# A nanobody on the helical face of an acylphosphatase: design talk

The target was an acylphosphatase from the Bacteroidota/Chlorobiota group, a small enzyme of the family that hydrolyses acyl phosphates.

Target: MKKNNMMREWVTRHIIVRGRVQGVGFRVFVRDVAVAFDIRGWVKNNPDGSLELVAHGIKENFQSFVEQIEIGPPSSRVDQVEVQTSEIDTSDSMFRIIA

Starting nanobody: QVQLQESGGGLVQAGGSLRLSCAVSGITFSAYNMYWYRQAPGKQRELVAIILVSGKAGYADSAKGRFTISRDNTKNTVYLQMDNLKPEDTAVYYCNAKRGGDGYWGQGTQVTVSS

Modelled complex:
Amino acid sequence: MKKNNMMREWVTRHIIVRGRVQGVGFRVFVRDVAVAFDIRGWVKNNPDGSLELVAHGIKENFQSFVEQIEIGPPSSRVDQVEVQTSEIDTSDSMFRIIA
Amino acid sequence: QVQLQESGGGLVQAGGSLRLSCAVSGITFSAYNMYWYRQAPGKQRELVAIILVSGKAGYADSAKGRFTISRDNTKNTVYLQMDNLKPEDTAVYYCNAKRGGDGYWGQGTQVTVSS
């Protein structure tokens, strides 16, 4: 049994968001919510109109983060959220918007 | 008719405190996630704090350690306690209620922090 096993479970997921999700302030919303729940990773717009993110954080906070992504900012319409496991390295402790 | 009414804004010196309130009627308040946003002159509206229906709170970097969001479901009210205020906190503050696709905004309250 590990002596310092106080660490919370961490998850990393790759997420694709579809709908009216570009040009509606969604990337800024994602970054702000990620900061609010201590989520690391990045978000970008894809050429096909979808939003793509990698998110890494403590499981409880990740659940709260995904709930907010499913809701989206006021001007958006979220039609689908696809969540898959990810092994992407997020060495920074930040969440950033990728152009 | 749904109504979100912010109050508690005003002029305060840097280092001071304010407590904002947002009283909500016309919806089942306990079923809505509640948000505080702010908009400074010439800037985009930005998220400040979230409180979920469960009571779990989250904060933007600019608010962490200085602001506390809370809710009282018996009074249908969400609060934002703002401590150690700075001139960059000057903005109109808006409360927002959202559940799934349903969303409602207040009309905002001005907070002005002088140096």

Residues were numbered sequentially along each chain. The structures here were computed, and the changes in binding were a model's forecasts; nobody measured either.

The site lay mostly on two target helices. One supplied Phe29, Asp32, Val33, Val35, Ala36 and Phe37; the other supplied Glu60, Asn61, Ser64, Gln68, Glu70 and Ile71. Asp38, Gly72, Pro73 and Pro74 came from loops, and Val78 from a strand.

In the starting model, the binder's Tyr35 in CDR1 hydrogen-bonded to target Gln68. In CDR2, Ile50 sat against Val33 and Phe37, while Lys56 lay on Phe37 and hydrogen-bonded to Asn61, Ser64 and the backbone of Glu60. In CDR3, Lys98 met Ile71 and the backbone of Gly72. Framework residues closed the edges: Leu47 on Asp32, Asp61 on Val35, Lys64 in a salt bridge with Asp38, and Trp105 on Pro74.

Each variant was built on the current lead, meaning the best design up to that point.

## Variant 1: Tyr35Phe and Lys56Tyr

This variant changed CDR1 and CDR2 together, and the pair was predicted to be severely damaging. The starting design stayed the current lead. Tyr35 had hydrogen-bonded to target Gln68, and Lys56 had bonded to Asn61, Ser64 and the Glu60 backbone. The model found no reliable placement for the variant, so no new contacts could be compared. One likely factor is that phenylalanine's side chain cannot form a hydrogen bond, but the two mutations were not separated.

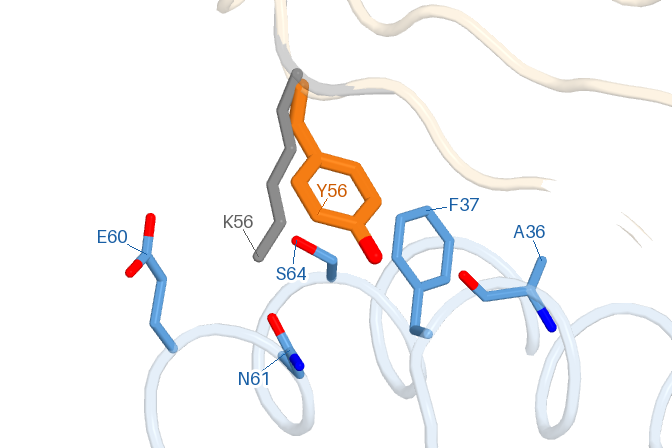
Close-up of Lys56Tyr laid onto the earlier design's pose, with the old side chain gray, the new one orange and target residues Ala36, Phe37, Glu60, Asn61 and Ser64 blue. The close-ups each come from a single predicted structure, whose polar contacts are dashed; only those that persist from model to model count as bonds in the text.

## Variant 2: Ile50Tyr and Leu52Asp

Both mutations fell in CDR2, and together they were predicted to weaken binding greatly. The current lead was unchanged. Ile50 had rested on target Val33 and Phe37, with Leu52 making slight contact with Ser64, Glu67 and Gln68. Again the model gave no dependable pose. Aspartate near Glu67 may have been unfavorable, since both normally carry negative charge; the separate effect of the tyrosine remained unknown.

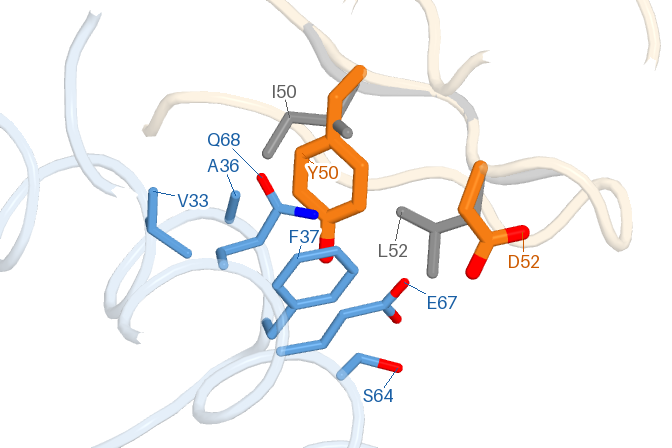
Close-up of Ile50Tyr and Leu52Asp laid onto the earlier design's pose, with target residues Val33, Ala36, Phe37, Ser64, Glu67 and Gln68.

## Variant 3: Asn33Ser and Gly58Ile

Here CDR1 received a smaller polar residue and CDR2 a much bulkier one. The combination was predicted to be strongly damaging, and the current lead held. Asn33 had only grazed target Glu67, Gln68 and Ile71, and Gly58 had lightly touched Ala36 and Phe37. With no trustworthy variant pose, the cause stayed open, although isoleucine may have been too large for the space beside Ala36 and Phe37.

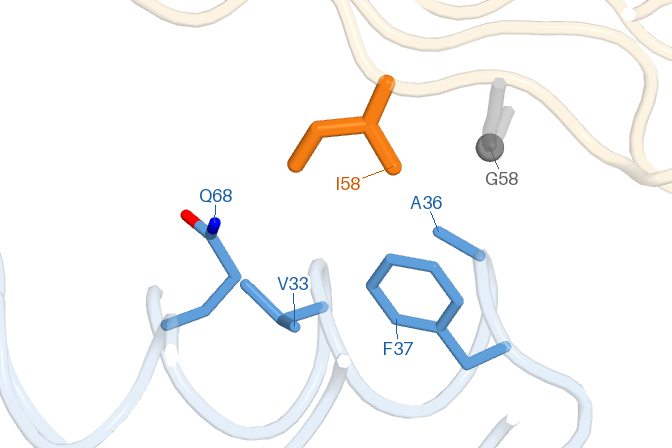
Close-up of Gly58Ile, with target residues Val33, Ala36, Phe37 and Gln68.

## Variant 4: Gly100Phe

This single mutation in CDR3 was predicted to strengthen binding, and it became the current lead. Gly100 had made only slight contact with target Ile71. Phe100 reached Glu70, Ile71 and Val78, though still lightly. The broader contact, partly with nonpolar residues, suits a large hydrophobic side chain and may account for the gain.

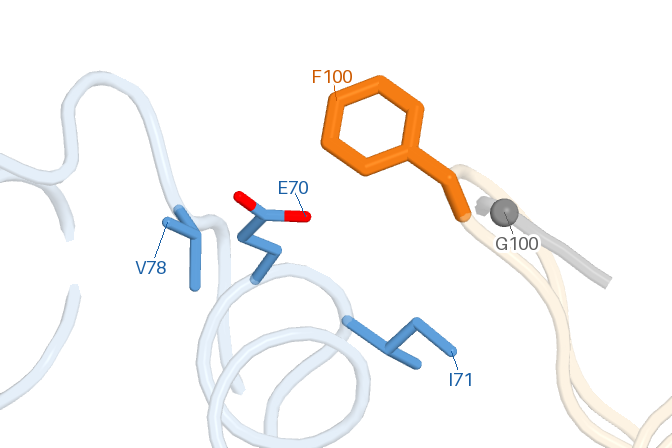
Close-up of Gly100Phe, with target residues Glu70, Ile71 and Val78.

## Variant 5: Tyr35Trp and Gly58Ala

Now on the Phe100 background, CDR1 gained a larger aromatic residue and CDR2 a single methyl group. The pair was predicted to be severely damaging, so Gly100Phe remained the current lead. Tyr35 had hydrogen-bonded to target Gln68, while Gly58 lay close to Ala36 and Phe37. No convincing pose emerged for the variant. Tryptophan's extra size may have disturbed the spot tyrosine filled, but the alanine could also have contributed.

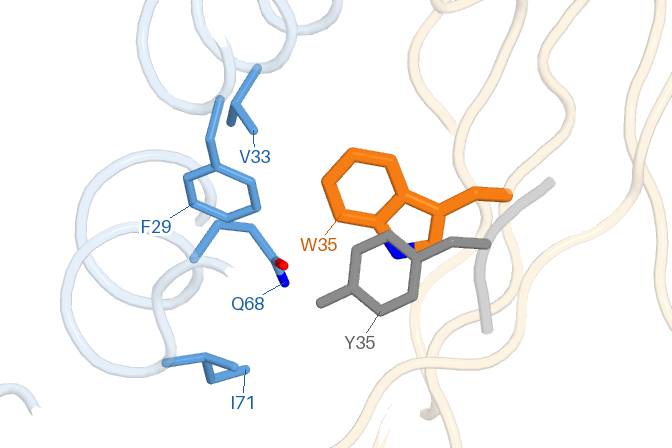
Close-up of Tyr35Trp, with target residues Phe29, Val33, Gln68 and Ile71.

## Variant 6: Gly58Met and Arg99Met

One mutation was in CDR2 and the other in CDR3, and both introduced methionine. Together they were predicted to be far less favorable than the current lead, which was retained. Gly58 had skirted target Ala36 and Phe37, and Arg99 had touched Ile71 only lightly. The variant's placement was unresolved. Added bulk at position 58 is a possible reason, but the loss of arginine's charge at 99 was tested at the same time.

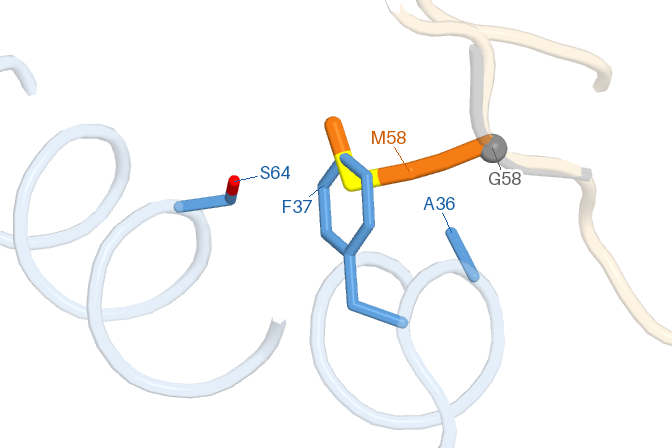
Close-up of Gly58Met laid onto the earlier design's pose, with target residues Ala36, Phe37 and Ser64.

## Variant 7: Gly58Arg and Tyr59Phe

These neighboring CDR2 mutations were predicted to weaken binding severely, leaving the current lead in place. Gly58 had lain near target Ala36 and Phe37, and Tyr59 near Val35 and Ala36, all in light contact. The model could not place the variant reliably. A long, charged arginine may have fitted poorly beside those nonpolar residues, yet the removal of Tyr59's hydroxyl could not be excluded as a cause.

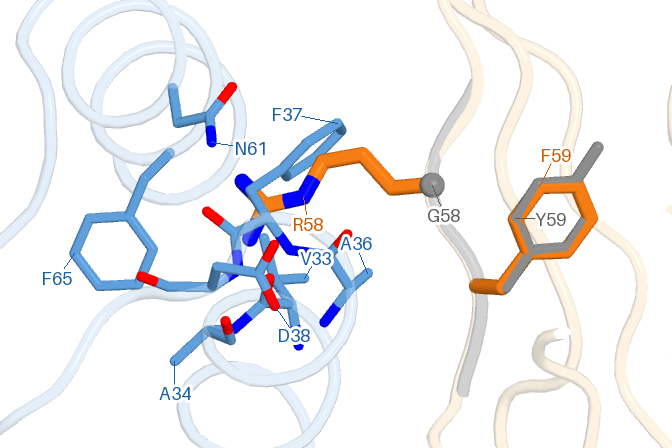
Close-up of Gly58Arg and Tyr59Phe laid onto the earlier design's pose, with target residues Val33, Ala34, Ala36, Phe37, Asp38, Asn61 and Phe65.

## Variant 8: Asn33Asp and Phe100Arg

This variant brought a negative charge into CDR1 and a positive one into CDR3. The combination was predicted to be advantageous and became the current lead. Asn33 had made slight contact with target Gln68 and Ile71; Asp33 hydrogen-bonded to Gln68. Arg100 kept light contact with Glu70 and Ile71 but lost Val78. Opposite charges on Arg100 and Glu70 may have helped, though the gain belonged to the pair.

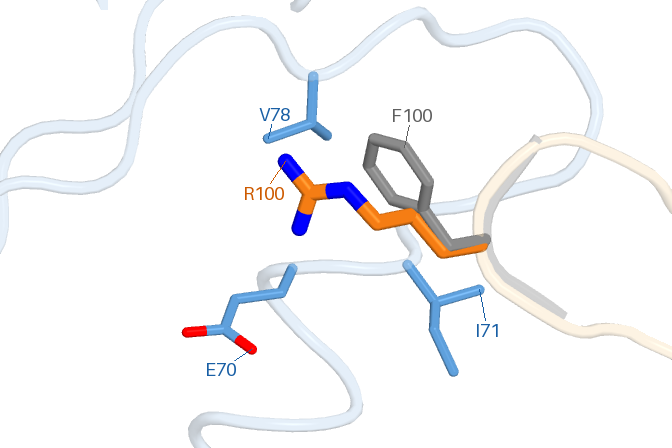
Close-up of Phe100Arg, with target residues Glu70, Ile71 and Val78.

## Variant 9: Lys98Phe and Arg100Leu

Two positively charged CDR3 residues became hydrophobic. The change was predicted to be strongly damaging, and the Asp33/Arg100 design stayed the current lead. Contacts alone did not explain this: position 98 still lay against target Ile71 and Pro74, position 100 still grazed Glu70 and Ile71, and Tyr35 even gained contact with Phe29. The loss of two positive charges is a plausible reason.

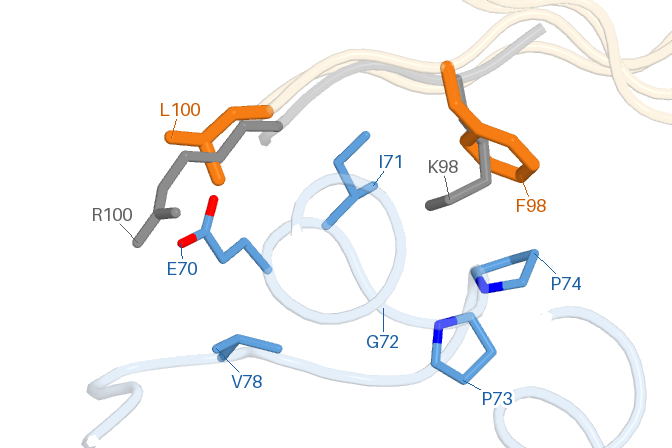
Close-up of Lys98Phe and Arg100Leu, with target residues Glu70, Ile71, Gly72, Pro73, Pro74 and Val78.

## Variant 10: Lys98Arg and Gly103Asp

Also in CDR3, this pair kept the charge at 98 and added a side chain at 103. It was predicted to strengthen binding and became the current lead. Arg98 retained Lys98's contacts with target Ile71 and Pro74. Gly103 had made no steady contact, whereas Asp103 rested on Pro74. Elsewhere, Ile50 lost its contact with Val33. The new side chain at 103 may have helped by covering more of Pro74, but the mutations were not separated.

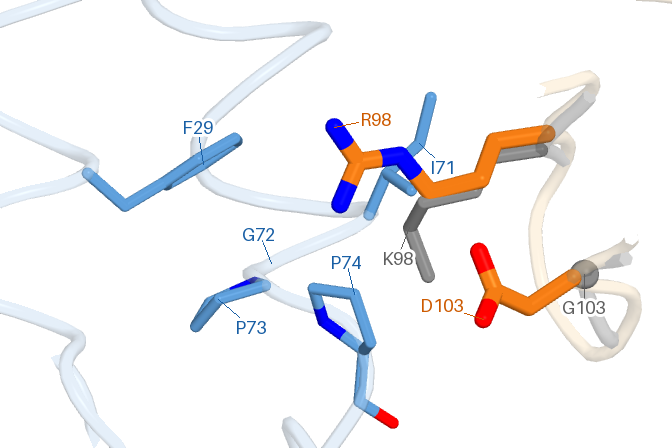
Close-up of Lys98Arg and Gly103Asp, with target residues Phe29, Ile71, Gly72, Pro73 and Pro74.

## Variant 11: Ala57Met and Arg98Gln

With one mutation in CDR2 and one in CDR3, this variant was predicted to be damaging, and the current lead was kept. Met57 touched target Phe37 as lightly as Ala57 had. Arg98 had packed against Ile71 and Pro74; Gln98 made only weak contact with Phe29, Ile71, Gly72 and Pro74. Ile50 recovered Val33, without rescuing the prediction. Glutamine's shorter, uncharged side chain may have been the poorer fit.

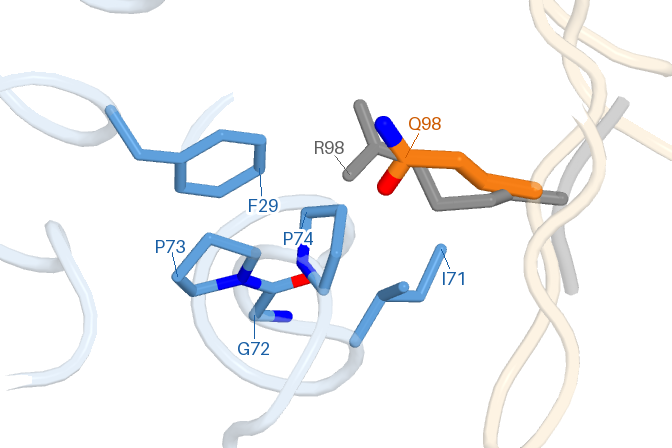
Close-up of Arg98Gln, with target residues Phe29, Ile71, Gly72, Pro73 and Pro74.

## Variant 12: Ile50Tyr and Tyr59Trp

Two CDR2 positions took large aromatic residues here, and the pair was predicted to be severely damaging. The current lead did not change. Ile50 had packed against target Phe37, while Tyr59 had lightly met Val35 and Ala36. There was no reliable pose from which to read replacement contacts. Crowding is a reasonable suspicion, as both new side chains were larger, but neither was tested alone.

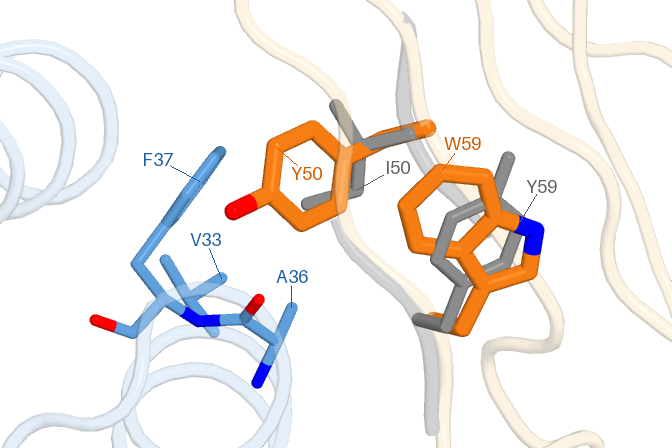
Close-up of Ile50Tyr and Tyr59Trp laid onto the earlier design's pose, with target residues Val33, Ala36 and Phe37.

## Variant 13: Tyr59Met and Arg98Phe

This CDR2 and CDR3 combination was predicted to weaken binding, so it was not carried forward. Tyr59's light contact with target Val35 and Ala36 gave way to a backbone-to-backbone hydrogen bond between Met59 and Ala36. Phe98 still packed on Ile71 and Pro74. Ile50 gained Val33, Lys56 gained packing on Glu60, and Arg100's side chain bonded to the Glu70 backbone. These gains did not explain the decline; losing the charge at 98 may have contributed.

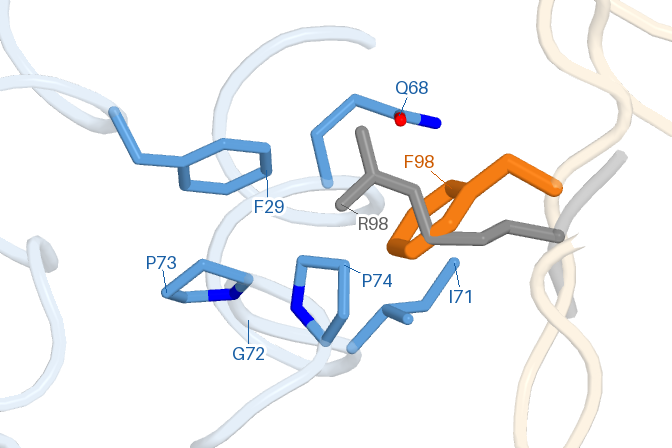
Close-up of Arg98Phe, with target residues Phe29, Gln68, Ile71, Gly72, Pro73 and Pro74.

## Variant 14: Asp103Tyr

This lone CDR3 mutation was predicted to be tolerated, with binding about equal to that of the current lead, which stayed in place. Both Asp103 and Tyr103 packed against target Pro74, and Ile50 regained Val33 in the variant. The shared contact may explain the similar result: a negative charge at 103 did not appear essential.

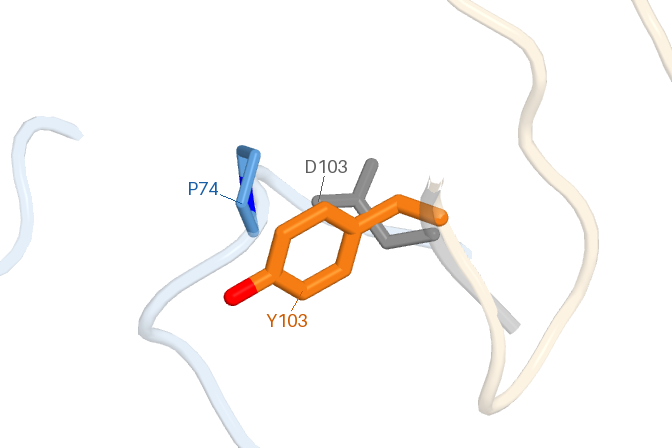
Close-up of Asp103Tyr, with target residue Pro74.

## Variant 15: Tyr35Gly and Arg98Lys

CDR1 lost a whole aromatic side chain, while CDR3 exchanged one positive residue for another. Together the mutations were predicted to be severely damaging, and the current lead remained. Tyr35 had packed on and hydrogen-bonded to target Gln68; Gly35 made no steady contact. Lys98 kept Ile71 but lost Arg98's packing on Pro74. Glycine's lack of a side chain offers a simple partial explanation, though both positions lost contacts.

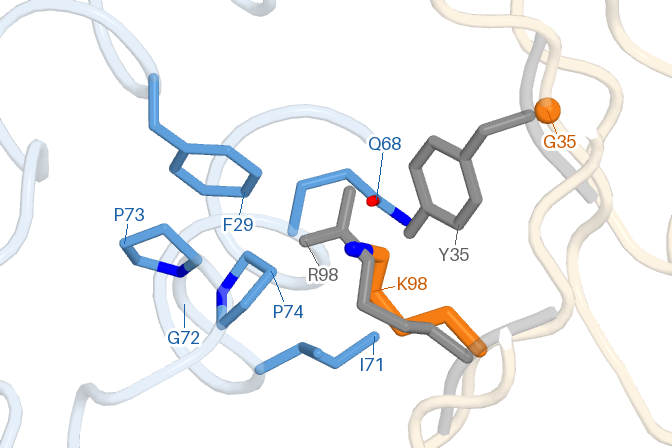
Close-up of Arg98Lys and Tyr35Gly, with target residues Phe29, Gln68, Ile71, Gly72, Pro73 and Pro74.

## Variant 16: Asp33Leu and Ala57Phe

Hydrophobic residues entered CDR1 and CDR2, and the pair was predicted to be strongly damaging. The current lead was retained. Asp33 had hydrogen-bonded to target Gln68; Leu33 packed on Ile71 instead. Phe57 touched Phe37 no more firmly than Ala57 had. Leucine's side chain cannot replace the lost hydrogen bond, which may have mattered, but Ala57Phe was not isolated.

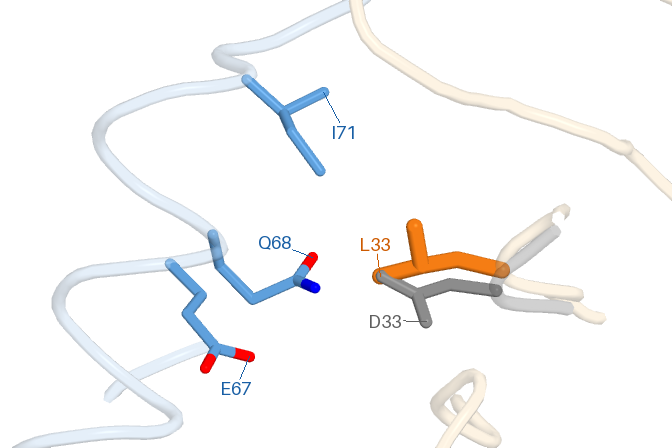
Close-up of Asp33Leu, with target residues Glu67, Gln68 and Ile71.

## Variant 17: Lys56Arg and Gly58Thr

Both mutations were in CDR2, and they were predicted to be severely damaging; the current lead stood. Lys56 had packed on target Phe37, Asn61 and Ser64, hydrogen-bonded to Asn61 and formed a salt bridge with Glu60. Arg56 bonded to the Val35 backbone instead. Thr58 packed on Val35 and Ala36 and bonded to the Ala36 backbone. The whole binder shifted: Tyr37 and Arg45 now met Pro74, while Asp33 lost Gln68 and Asp61 lost Val35. Arginine's charge matched lysine's, so charge alone was not sufficient at 56.

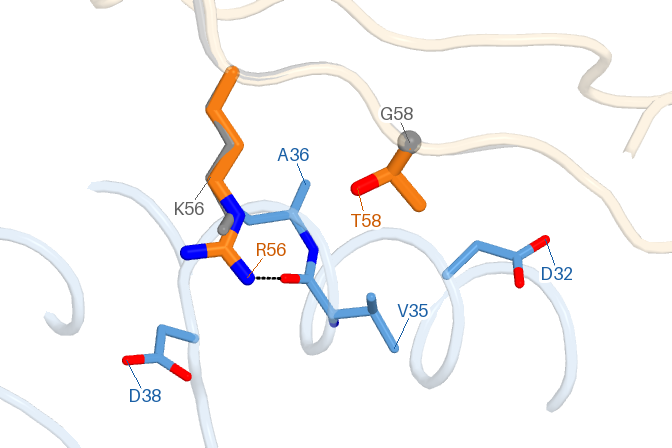
Close-up of Lys56Arg and Gly58Thr, with the old binder laid onto the new pose and target residues Asp32, Val35, Ala36 and Asp38.

## Variant 18: Arg100Glu

This single CDR3 mutation reversed a charge and was predicted to be damaging, so the current lead was kept. Arg100 had lightly touched target Glu70, Ile71 and Val78, whereas Glu100 touched only Ile71. Ile50 gained Val33, but that did not offset the predicted loss. Repulsion between Glu100 and the target's Glu70 is a likely reason.

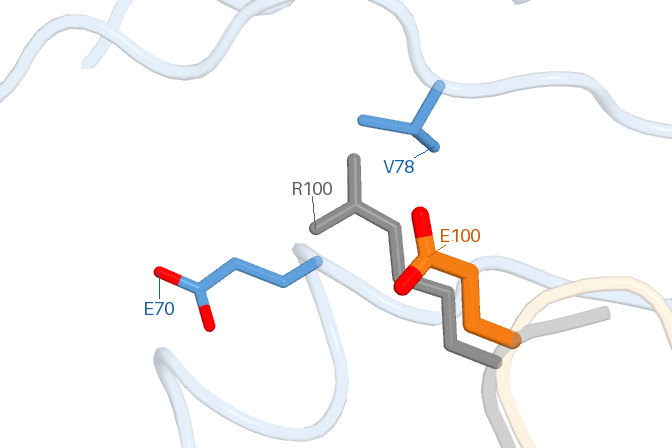
Close-up of Arg100Glu, with target residues Glu70 and Val78.

## Variant 19: Gly58Ala and Arg99Val

This CDR2 and CDR3 pair was predicted to be severely damaging, and the current lead stayed unchanged. Ala58 packed more firmly on target Ala36 and Phe37, while Val99 lost Arg99's slight contact with Ile71. Arg98's side chain gained hydrogen bonds to the backbones of Ile71, Pro73 and Ser76, but Lys56 lost its packing on Asn61 and Ser64. That loss may have mattered; the contacts did not settle which mutation was responsible.

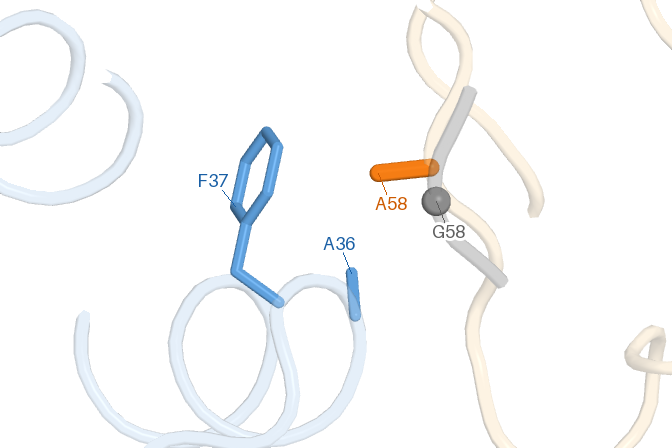
Close-up of Gly58Ala, with target residues Ala36 and Phe37.

## The final design

The best design was the one reached at variant 10. It carried Asn33Asp, Lys98Arg, Gly100Arg and Gly103Asp relative to the start, and was predicted to bind far more strongly.

Final nanobody: QVQLQESGGGLVQAGGSLRLSCAVSGITFSAYDMYWYRQAPGKQRELVAIILVSGKAGYADSAKGRFTISRDNTKNTVYLQMDNLKPEDTAVYYCNARRRGDDYWGQGTQVTVSS

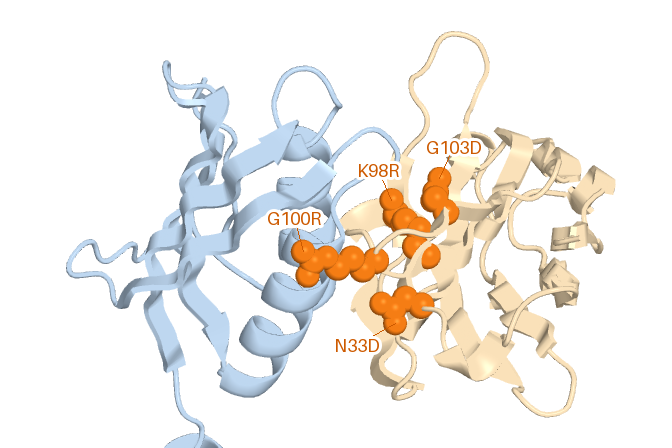
The whole final complex, with the target pale blue, the binder pale orange and the side chains that differ from the start shown as orange spheres.

## What this target wants from a binder

The predictions favored a polar CDR1 facing target Gln68. Tyr35 was best left alone: phenylalanine, tryptophan and glycine all appeared in strongly damaging pairs. Aspartate at 33 arrived with a gain and supplied a hydrogen bond, whereas serine and leucine appeared in losing pairs.

In CDR2, the predictions favored Ile50 against Phe37 and Lys56 among Glu60, Asn61 and Ser64. Tyrosine at 50 failed in two pairs, and tyrosine and arginine at 56 in one each. Gly58 looked like a position to leave small: alanine, threonine, isoleucine, methionine and arginine all accompanied large predicted losses, though never alone.

In CDR3, position 100 gave the clearest evidence. Phenylalanine improved on glycine and glutamate was worse than arginine, both as single mutations, which favored a sizeable side chain without negative charge near Glu70. Arginine was the best choice found, though it arrived alongside Asn33Asp. At 98, a positive residue was favored over phenylalanine or glutamine, and arginine came with a gain over lysine, but always in pairs. At 103, aspartate and tyrosine served about equally well against Pro74.

The framework contacts, Leu47 with Asp32, Asp61 with Val35, Lys64 with Asp38 and Trp105 with Pro74, were never mutated, so keeping them is a cautious choice rather than a tested lesson. Overall, the predictions favored preserving the Tyr35, Ile50 and Lys56 anchors, keeping position 58 small, and placing positive charge at 98 and 100.